# Fitting a nanobody to a surface of rings and positive charges

A binder at this site faced two chemical tasks. It had to cover aromatic and proline rings, which favor nonpolar partners, while accommodating arginines and lysine, whose charges are costly to remove from water. The target was a pyridoxamine 5'-phosphate oxidase N-terminal domain-containing protein from Actinomycetes.

Target sequence: MAEHIDDATARFLGGVMPVIVGTRRRNGTVKLNPAWYEFRDGHFWLNSWRGAYWLAHVERERQATLLFVDPQDMYRVVHVEAGLVRTATEAAGAHMDRLSHRYRGEPYRARFPQQRVVIELAPRSVRSTLDRPSVRSTLDRPSVRSTLDPR

Starting nanobody: EVQLVESGGGLVQPGGSLRLSCAASRFIFLFYTMYWVRQAPGKGLEWVSEIAALDGDTKYPDSVKGRFTISRDNAKNTLYLQMNSLRPEDTAVYYCAAAFGEGSGGRLEFIEYRGQGTLVTVSS

Backbone model:
Amino acid sequence: MAEHIDDATARFLGGVMPVIVGTRRRNGTVKLNPAWYEFRDGHFWLNSWRGAYWLAHVERERQATLLFVDPQDMYRVVHVEAGLVRTATEAAGAHMDRLSHRYRGEPYRARFPQQRVVIELAPRSVRSTLDRPSVRSTLDRPSVRSTLDPR
Amino acid sequence: EVQLVESGGGLVQPGGSLRLSCAASRFIFLFYTMYWVRQAPGKGLEWVSEIAALDGDTKYPDSVKGRFTISRDNAKNTLYLQMNSLRPEDTAVYYCAAAFGEGSGGRLEFIEYRGQGTLVTVSS
Repeated sequence: MAEHIDDATARFLGGVMPVIVGTRRRNGTVKLNPAWYEFRDGHFWLNSWRGAYWLAHVERERQATLLFVDPQDMYRVVHVEAGLVRTATEAAGAHMDRLSHRYRGEPYRARFPQQRVVIELAPRSVRSTLDRPSVRSTLDRPSVRSTLDPR
Repeated sequence: EVQLVESGGGLVQPGGSLRLSCAASRFIFLFYTMYWVRQAPGKGLEWVSEIAALDGDTKYPDSVKGRFTISRDNAKNTLYLQMNSLRPEDTAVYYCAAAFGEGSGGRLEFIEYRGQGTLVTVSS
């Protein structure tokens, strides 16, 4: 069941930042993994490889937790519980190159496109602090940052 | 961007111990899976150990399991390899290496960055 993401949250998620992906191991403990993503058409598009543990966890549990923290303001946080829509190997190498261009300005350095996997996740619930005044922004953050964030 | 500089190599007798260090640049060290790989004279690269980003899970091939221990100090951006019970076949140039995110499970093809290496010679 997908949840609608409002315009302010969508603009935030359009920025370039790592996502922290939480997945559940078989023994019930949580694995945390940093990843690249793209937020597009209301969904999260990630990339992994066929042997990765976090991919196996997502395929088994059909869900993942996504945490986004603004690199410039730790009080701006988006937390998403997401459901697995699909995985795909077709064009997954090209997808990883596109993510690499987004994050590094260059094609992906490692070259195993046939082992790459695209992961499409849909939001099931979203919690956000984006609509709330930040104590940090009122006490010690320069106001220039919020006016200079073209995103 | 990651910058990797290895140190601690040298000459050691069989059965001896050596500790390698790798100084990484200060940026996002925590988000990189770190590796030790080695290249013996006339041979290709061989995976030696892996320590995952964030959760710090470690992996070793059977050839070094029980003898080598990888560790990381995320506050100092430093990777270590403790090598015990060294054998002549451990002689190689040892490289520190890195890739963003979850580790490859010993697949060298996923390495994005590699240092210049430090020589370890095990010989009587």

All structures and changes in binding described here were predicted, not measured. Each mutant was made from the best design so far, called the reference, and compared with it. Numbering is sequential along each chain, without an antibody scheme, and residues are the binder's unless assigned to the target.

## S104I/Y113W

The predicted interaction with the target suffered in the S104I/Y113W mutant. In CDR3, isoleucine at 104 only grazed target W49, as serine had. The larger ring at 113 kept target R109 and reached target R104, but F31 in CDR1 lost target P18. Added contact in one loop may not have repaid a loss in another.

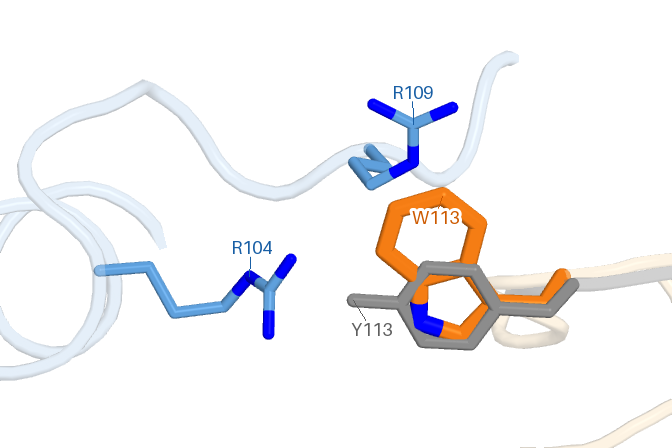
Y113W beside target R104 and R109, with the old side chain gray, the new one orange and target residues blue. These views use one predicted model apiece and draw its polar contacts as dashes; the text goes by what most predictions agree on, which may be fewer bonds.

## E102N/E109Y

Modelled binding after E102N/E109Y moved neither clearly up nor down, so the reference stayed. E102 in CDR3 had hydrogen-bonded to target N33, Y53 and W54, whereas the shorter, neutral asparagine merely rested against target W54. The pose shifted, and Y109 extended its position's contact from target F112 to target W49, R111 and Q114. Loss and gain may have cancelled.

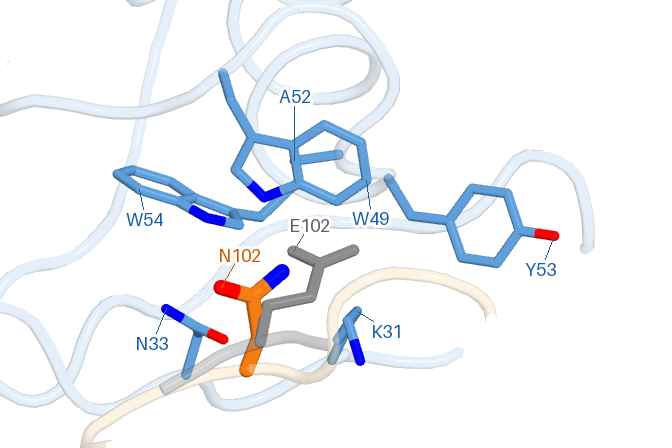
E102N among target K31, N33, A52, Y53 and W54.

## G101R/G105D

For predicted binding, G101R/G105D was very harmful. Both CDR3 glycines had made only glancing contact. R101 brought a positive charge near target R116, D105 found no lasting partner, and E102 lost its hydrogen bond to the backbone of target Y53. Repulsion was a plausible cause, as was the loss of backbone shapes that glycine allows.

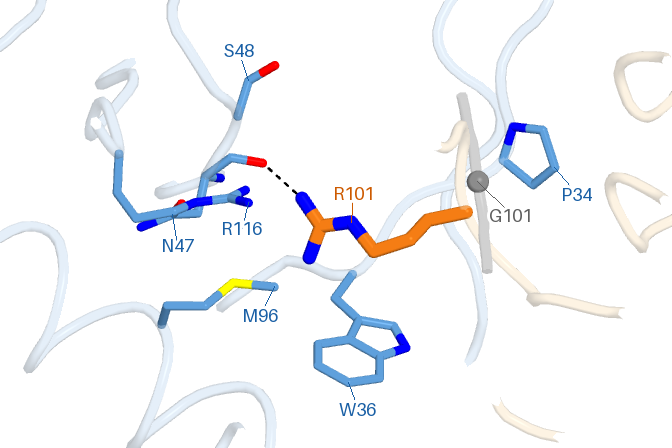
G101R near target P34, W36 and R116.

## D57E/E109W

When introduced into this binder, D57E/E109W improved predicted binding, and the mutant became the reference. Position 57 in CDR2 gave up its salt bridge to target R25. Where E109 had met only target F112, tryptophan lay against target W49, F112 and Q114 and made a backbone-to-backbone hydrogen bond with target R111. A broad ring may have suited this aromatic patch, but the pose also shifted, bringing E102 against target S48 and W49, and neither change was tested alone.

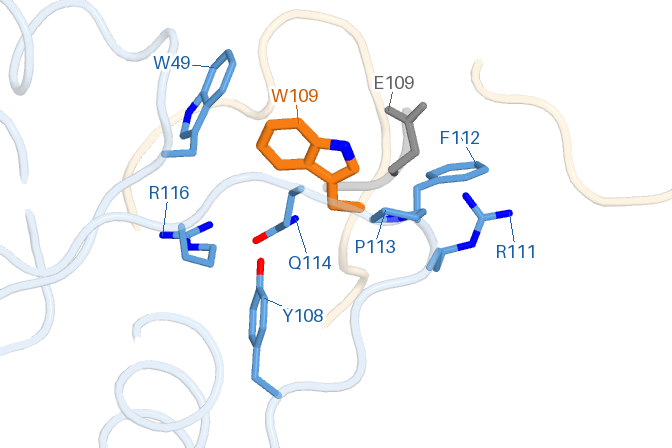
E109W with target W49, R111, F112 and Q114.

## F31V/R107F

With F31V/R107F, predicted binding suffered greatly. F31 had covered target P18, I20 and P34, while R107 had only brushed target F112. The mutant could not be placed reliably, so its contacts were unknown. Valine may have been too small for that nonpolar patch, although R107F could also have contributed.

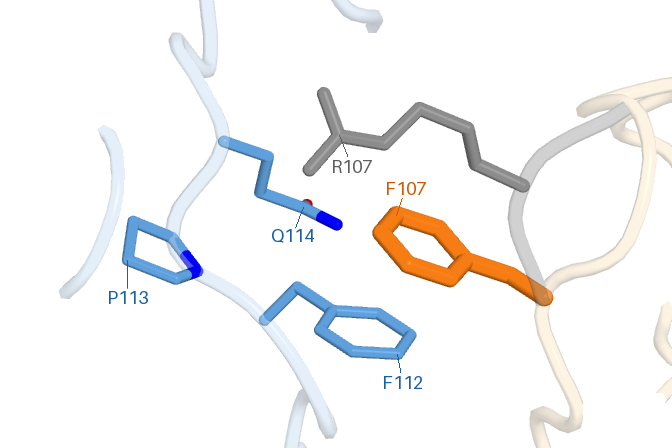
R107F laid onto the earlier design's pose, near target F112, P113 and Q114.

## F31H/E102T

In the F31H/E102T mutant, the computed interaction was greatly weakened, and no dependable pose emerged. Histidine made the ring at 31 more polar. Threonine removed the charge and reach of E102, which had paired with target R116 and hydrogen-bonded to target S48 and W54. Either loss could have mattered.

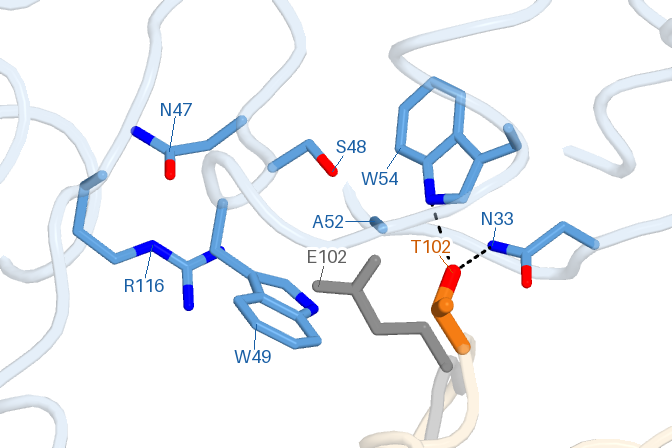
E102T with target S48, W49, W54 and R116.

## L54F/F100G

The modelled interaction between the target and the L54F/F100G mutant suffered severely, leaving its placement uncertain. L54 had lain along target L32, N33 and P34, and F100 had covered target P18, P34, A35 and W36. Glycine offered no side chain for that surface and may also have loosened CDR3.

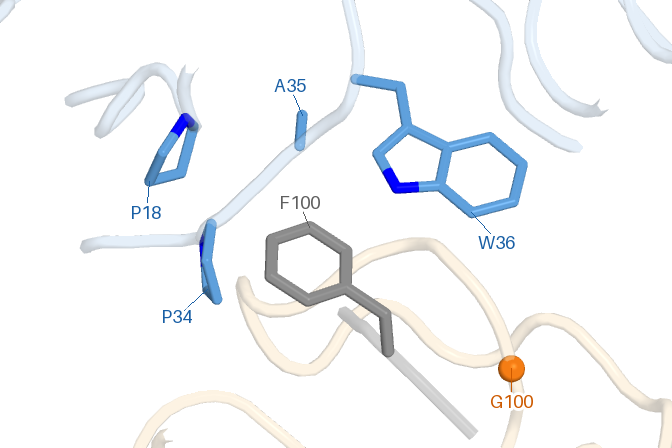
F100G laid onto the earlier design's pose, beside target P18, P34, A35 and W36.

## R107T/W109R

Per the model, binding after R107T/W109R moved downward. T107 had no stable contact, where arginine had made little. R109 kept target F112 and hydrogen-bonded to target Q115, but lacked the tryptophan's contacts with target W49, R111 and Q114. The backbone of L108 also released target R111, so the new polar bond apparently fell short of what was lost.

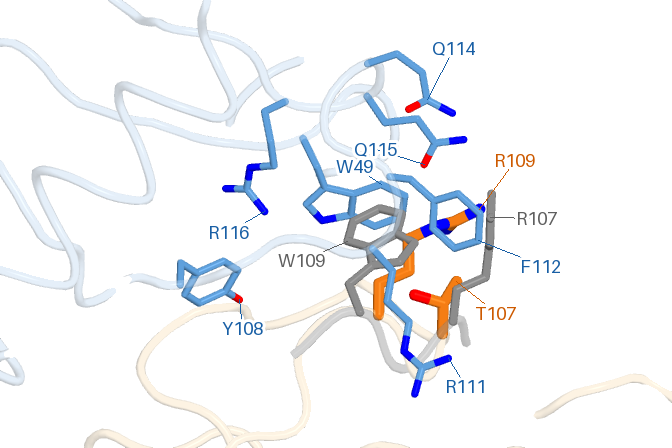
R107T/W109R near target W49, R111, F112, Q114 and Q115.

## L54F/G103N

L54F/G103N was beneficial for predicted binding, and both changes were carried forward. F54 kept the leucine's contacts and added target I20, a natural partner for a nonpolar ring. G103 had made a backbone hydrogen bond to target W49. N103 instead nestled against target W36 and M96, with its backbone bonded to target Y108 and R116.

Either change could have supplied the gain. Since L54F was acceptable here, F100G was the likelier cause of the drop with L54F/F100G.

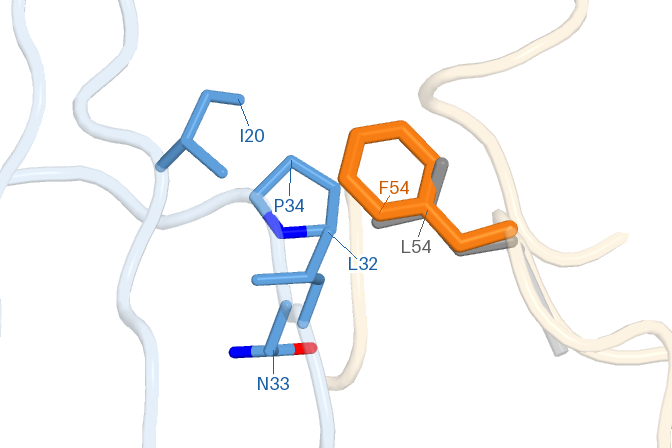
L54F against target I20, L32, N33 and P34.

## F31K/F110L

Introducing F31K/F110L severely impaired predicted binding and left no trustworthy pose. Lysine put a charge where F31 had met a nonpolar patch, and leucine removed the ring that had lain against target R104 and Y108. Valine, histidine and lysine at 31 had now all accompanied large losses, which suggested a need for phenylalanine, though each came with a second change.

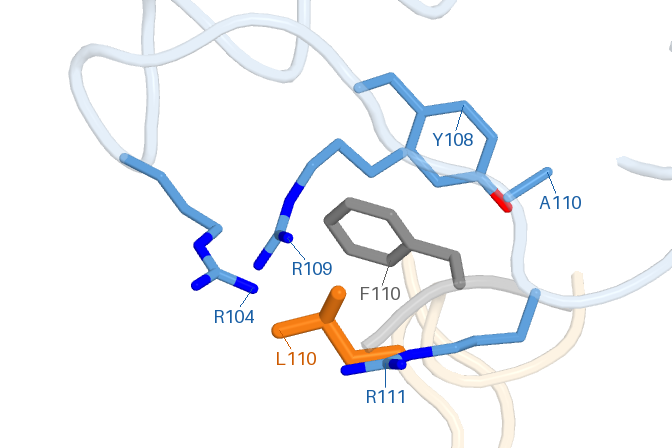
F110L near target R104 and Y108.

## W109N/E112Y

With W109N/E112Y, modelled binding suffered. N109 only skimmed target R109, A110 and R111, giving up the tryptophan's packing, and Y112 made less contact with target R104 than glutamate had. F110 also left target R104 and Y108. The loss seemed to be spread along this stretch of CDR3.

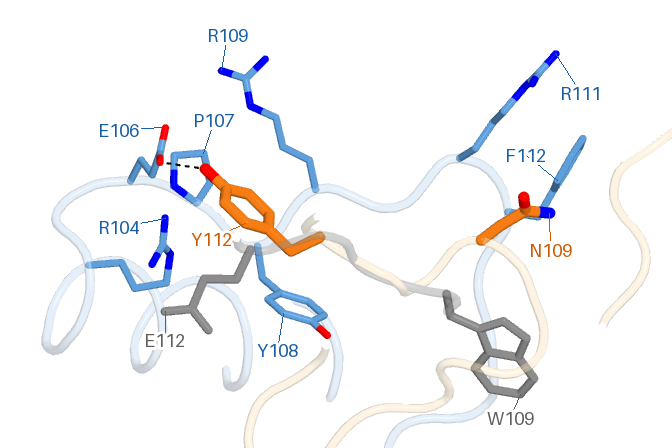
W109N/E112Y with target R104, Y108, R111 and F112.

## L108I/F110Y

In the L108I/F110Y mutant, the predicted interaction was weakened. Position 108 lost its backbone hydrogen bond to target R111, while Y110 kept target Y108 but lost target R104, which bonded to binder Y113 instead. Both changes were conservative, yet branching nearer the backbone or an added hydroxyl may have been enough to reseat the loop.

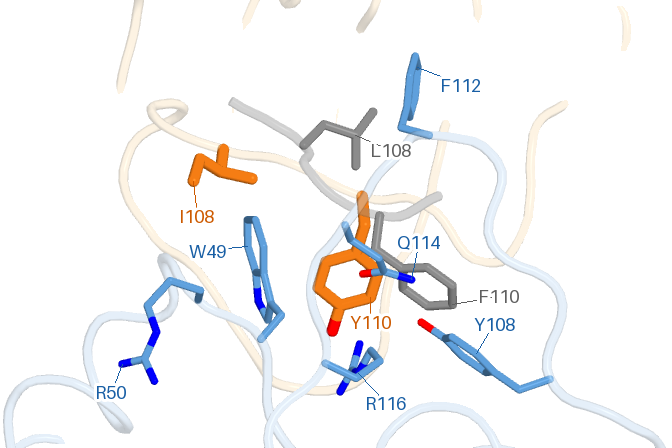
L108I/F110Y, with the old binder laid onto the new pose, near target W49, Y108 and F112.

## N103D/W109E

The computed interaction with the target suffered greatly in the N103D/W109E mutant. D103 abandoned target W36, M96, Y108 and R116 for target W49, Y53 and a salt bridge with target K31. E109 touched target P113 and Q114 but lost the tryptophan's aromatic partners. A carboxylate may have been unwelcome where neutral N103 had sat, and a new salt bridge was no guarantee of improvement.

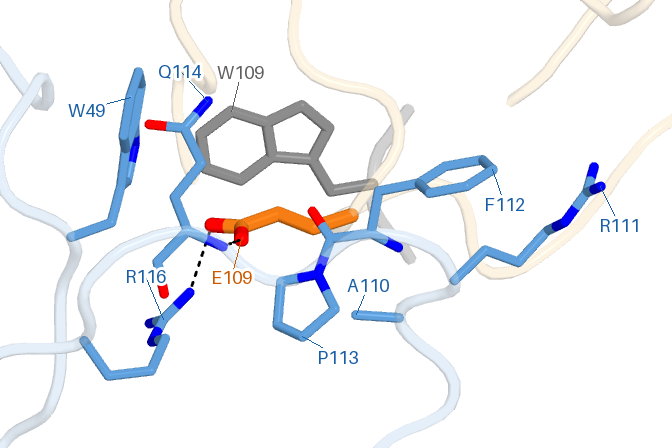
W109E near target W49, F112, P113 and Q114.

## R107E/W109E

Modelled binding after R107E/W109E moved upward, and this mutant became the reference. E107 settled against target W49, whereas arginine had only grazed target F112. E109 kept just faint contact with target R111 and F112, but E102 gained backbone hydrogen bonds to target N33 and S48 and contact with target A52.

A more acidic loop may have suited this arginine-rich surface. Because the preceding mutant shared W109E, the contrast pointed to the partner changes, without revealing what W109E did alone.

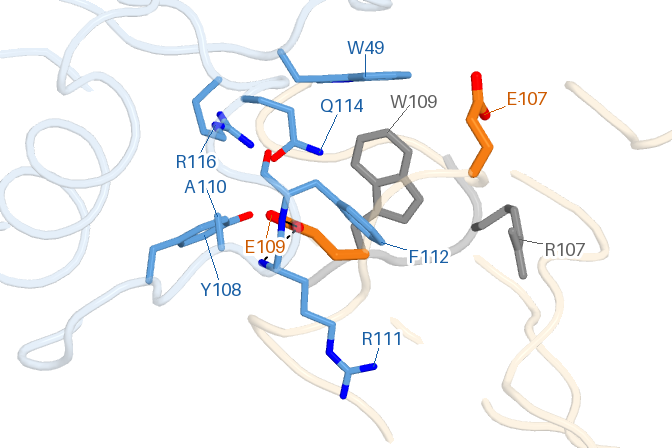
R107E/W109E with target W49, R111, F112 and R116.

## K59Q/Y113W

When introduced, K59Q/Y113W sharply impaired predicted binding. Q59 in CDR2 stayed against target Y53 and added a hydrogen bond, while W113 lost the tyrosine's slight contact with target R104. Although E57 gained a salt bridge to target K31, E102 lost hydrogen bonds to target S48, Y53 and W54. That indirect damage may have outweighed the gains.

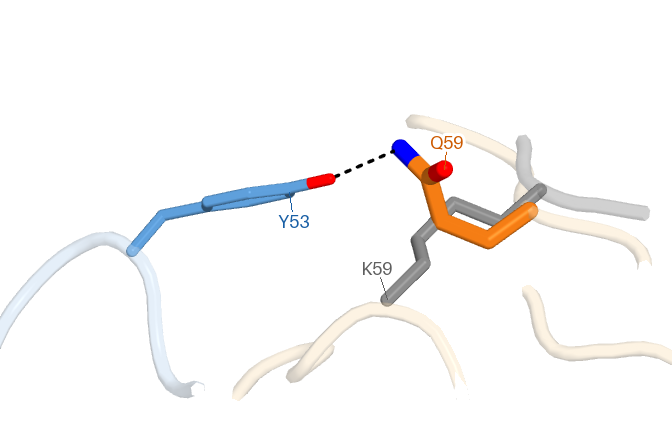
K59Q beside target Y53.

## N103M/I111W

For predicted binding, N103M/I111W was harmful. M103 kept the asparagine's contacts with target M96 and R116 and added target A35 and W36, while position 111 had no steady partner before or after. E102 again lost hydrogen bonds, to target S48 and Y53, suggesting that extra packing came at a neighbor's expense.

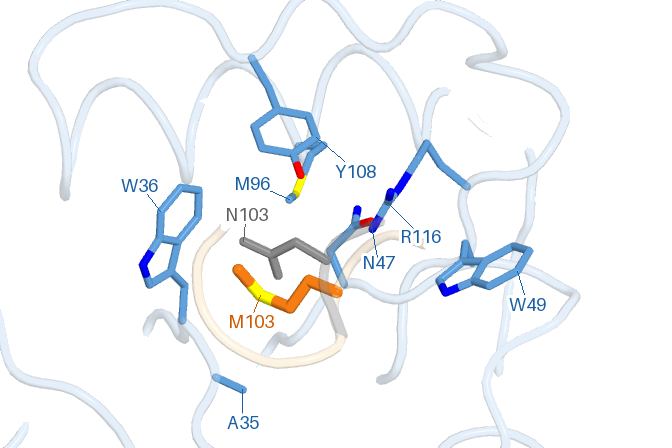
N103M among target A35, W36, M96 and R116.

## What the target wanted from a binder

The best design carried L54F/D57E/G103N/R107E, with position 109 back at its original glutamate. Its predicted binding was far better than that of the starting nanobody, and its interface was modelled with confidence.

Final sequence: EVQLVESGGGLVQPGGSLRLSCAASRFIFLFYTMYWVRQAPGKGLEWVSEIAAFDGETKYPDSVKGRFTISRDNAKNTLYLQMNSLRPEDTAVYYCAAAFGENSGGELEFIEYRGQGTLVTVSS

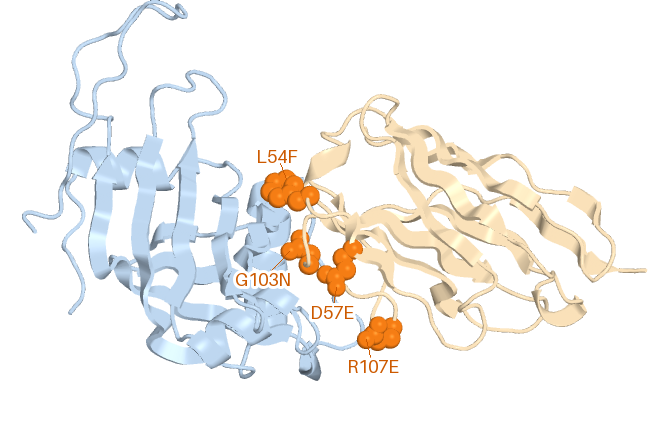
The final complex, with the target pale blue, the binder pale orange and side chains that differ from the start as orange spheres.

The predictions favored nonpolar rings around target P34, supplied by F31, F54 and F100, with D55 pairing with target R25 and K31. In CDR3, they favored glutamate at 102, paired with target K31 and bonded to the backbone of target Y53 and W54, and a small neutral amide at 103 against target M96. E107 and L108 covered target W49, and E112 met target W36, R104 and Y108. Position 109 depended on context, accepting tryptophan in one improved design and glutamate in another.

The predictions disfavored mutants that shrank or polarized 31, stripped the ring from 100, put arginine at 101 or aspartate at 103, or enlarged 113 to tryptophan. Since changes came in pairs, these preferences remained inferences. The recurring caution was to avoid buying new contacts at the cost of the hydrogen bonds around E102.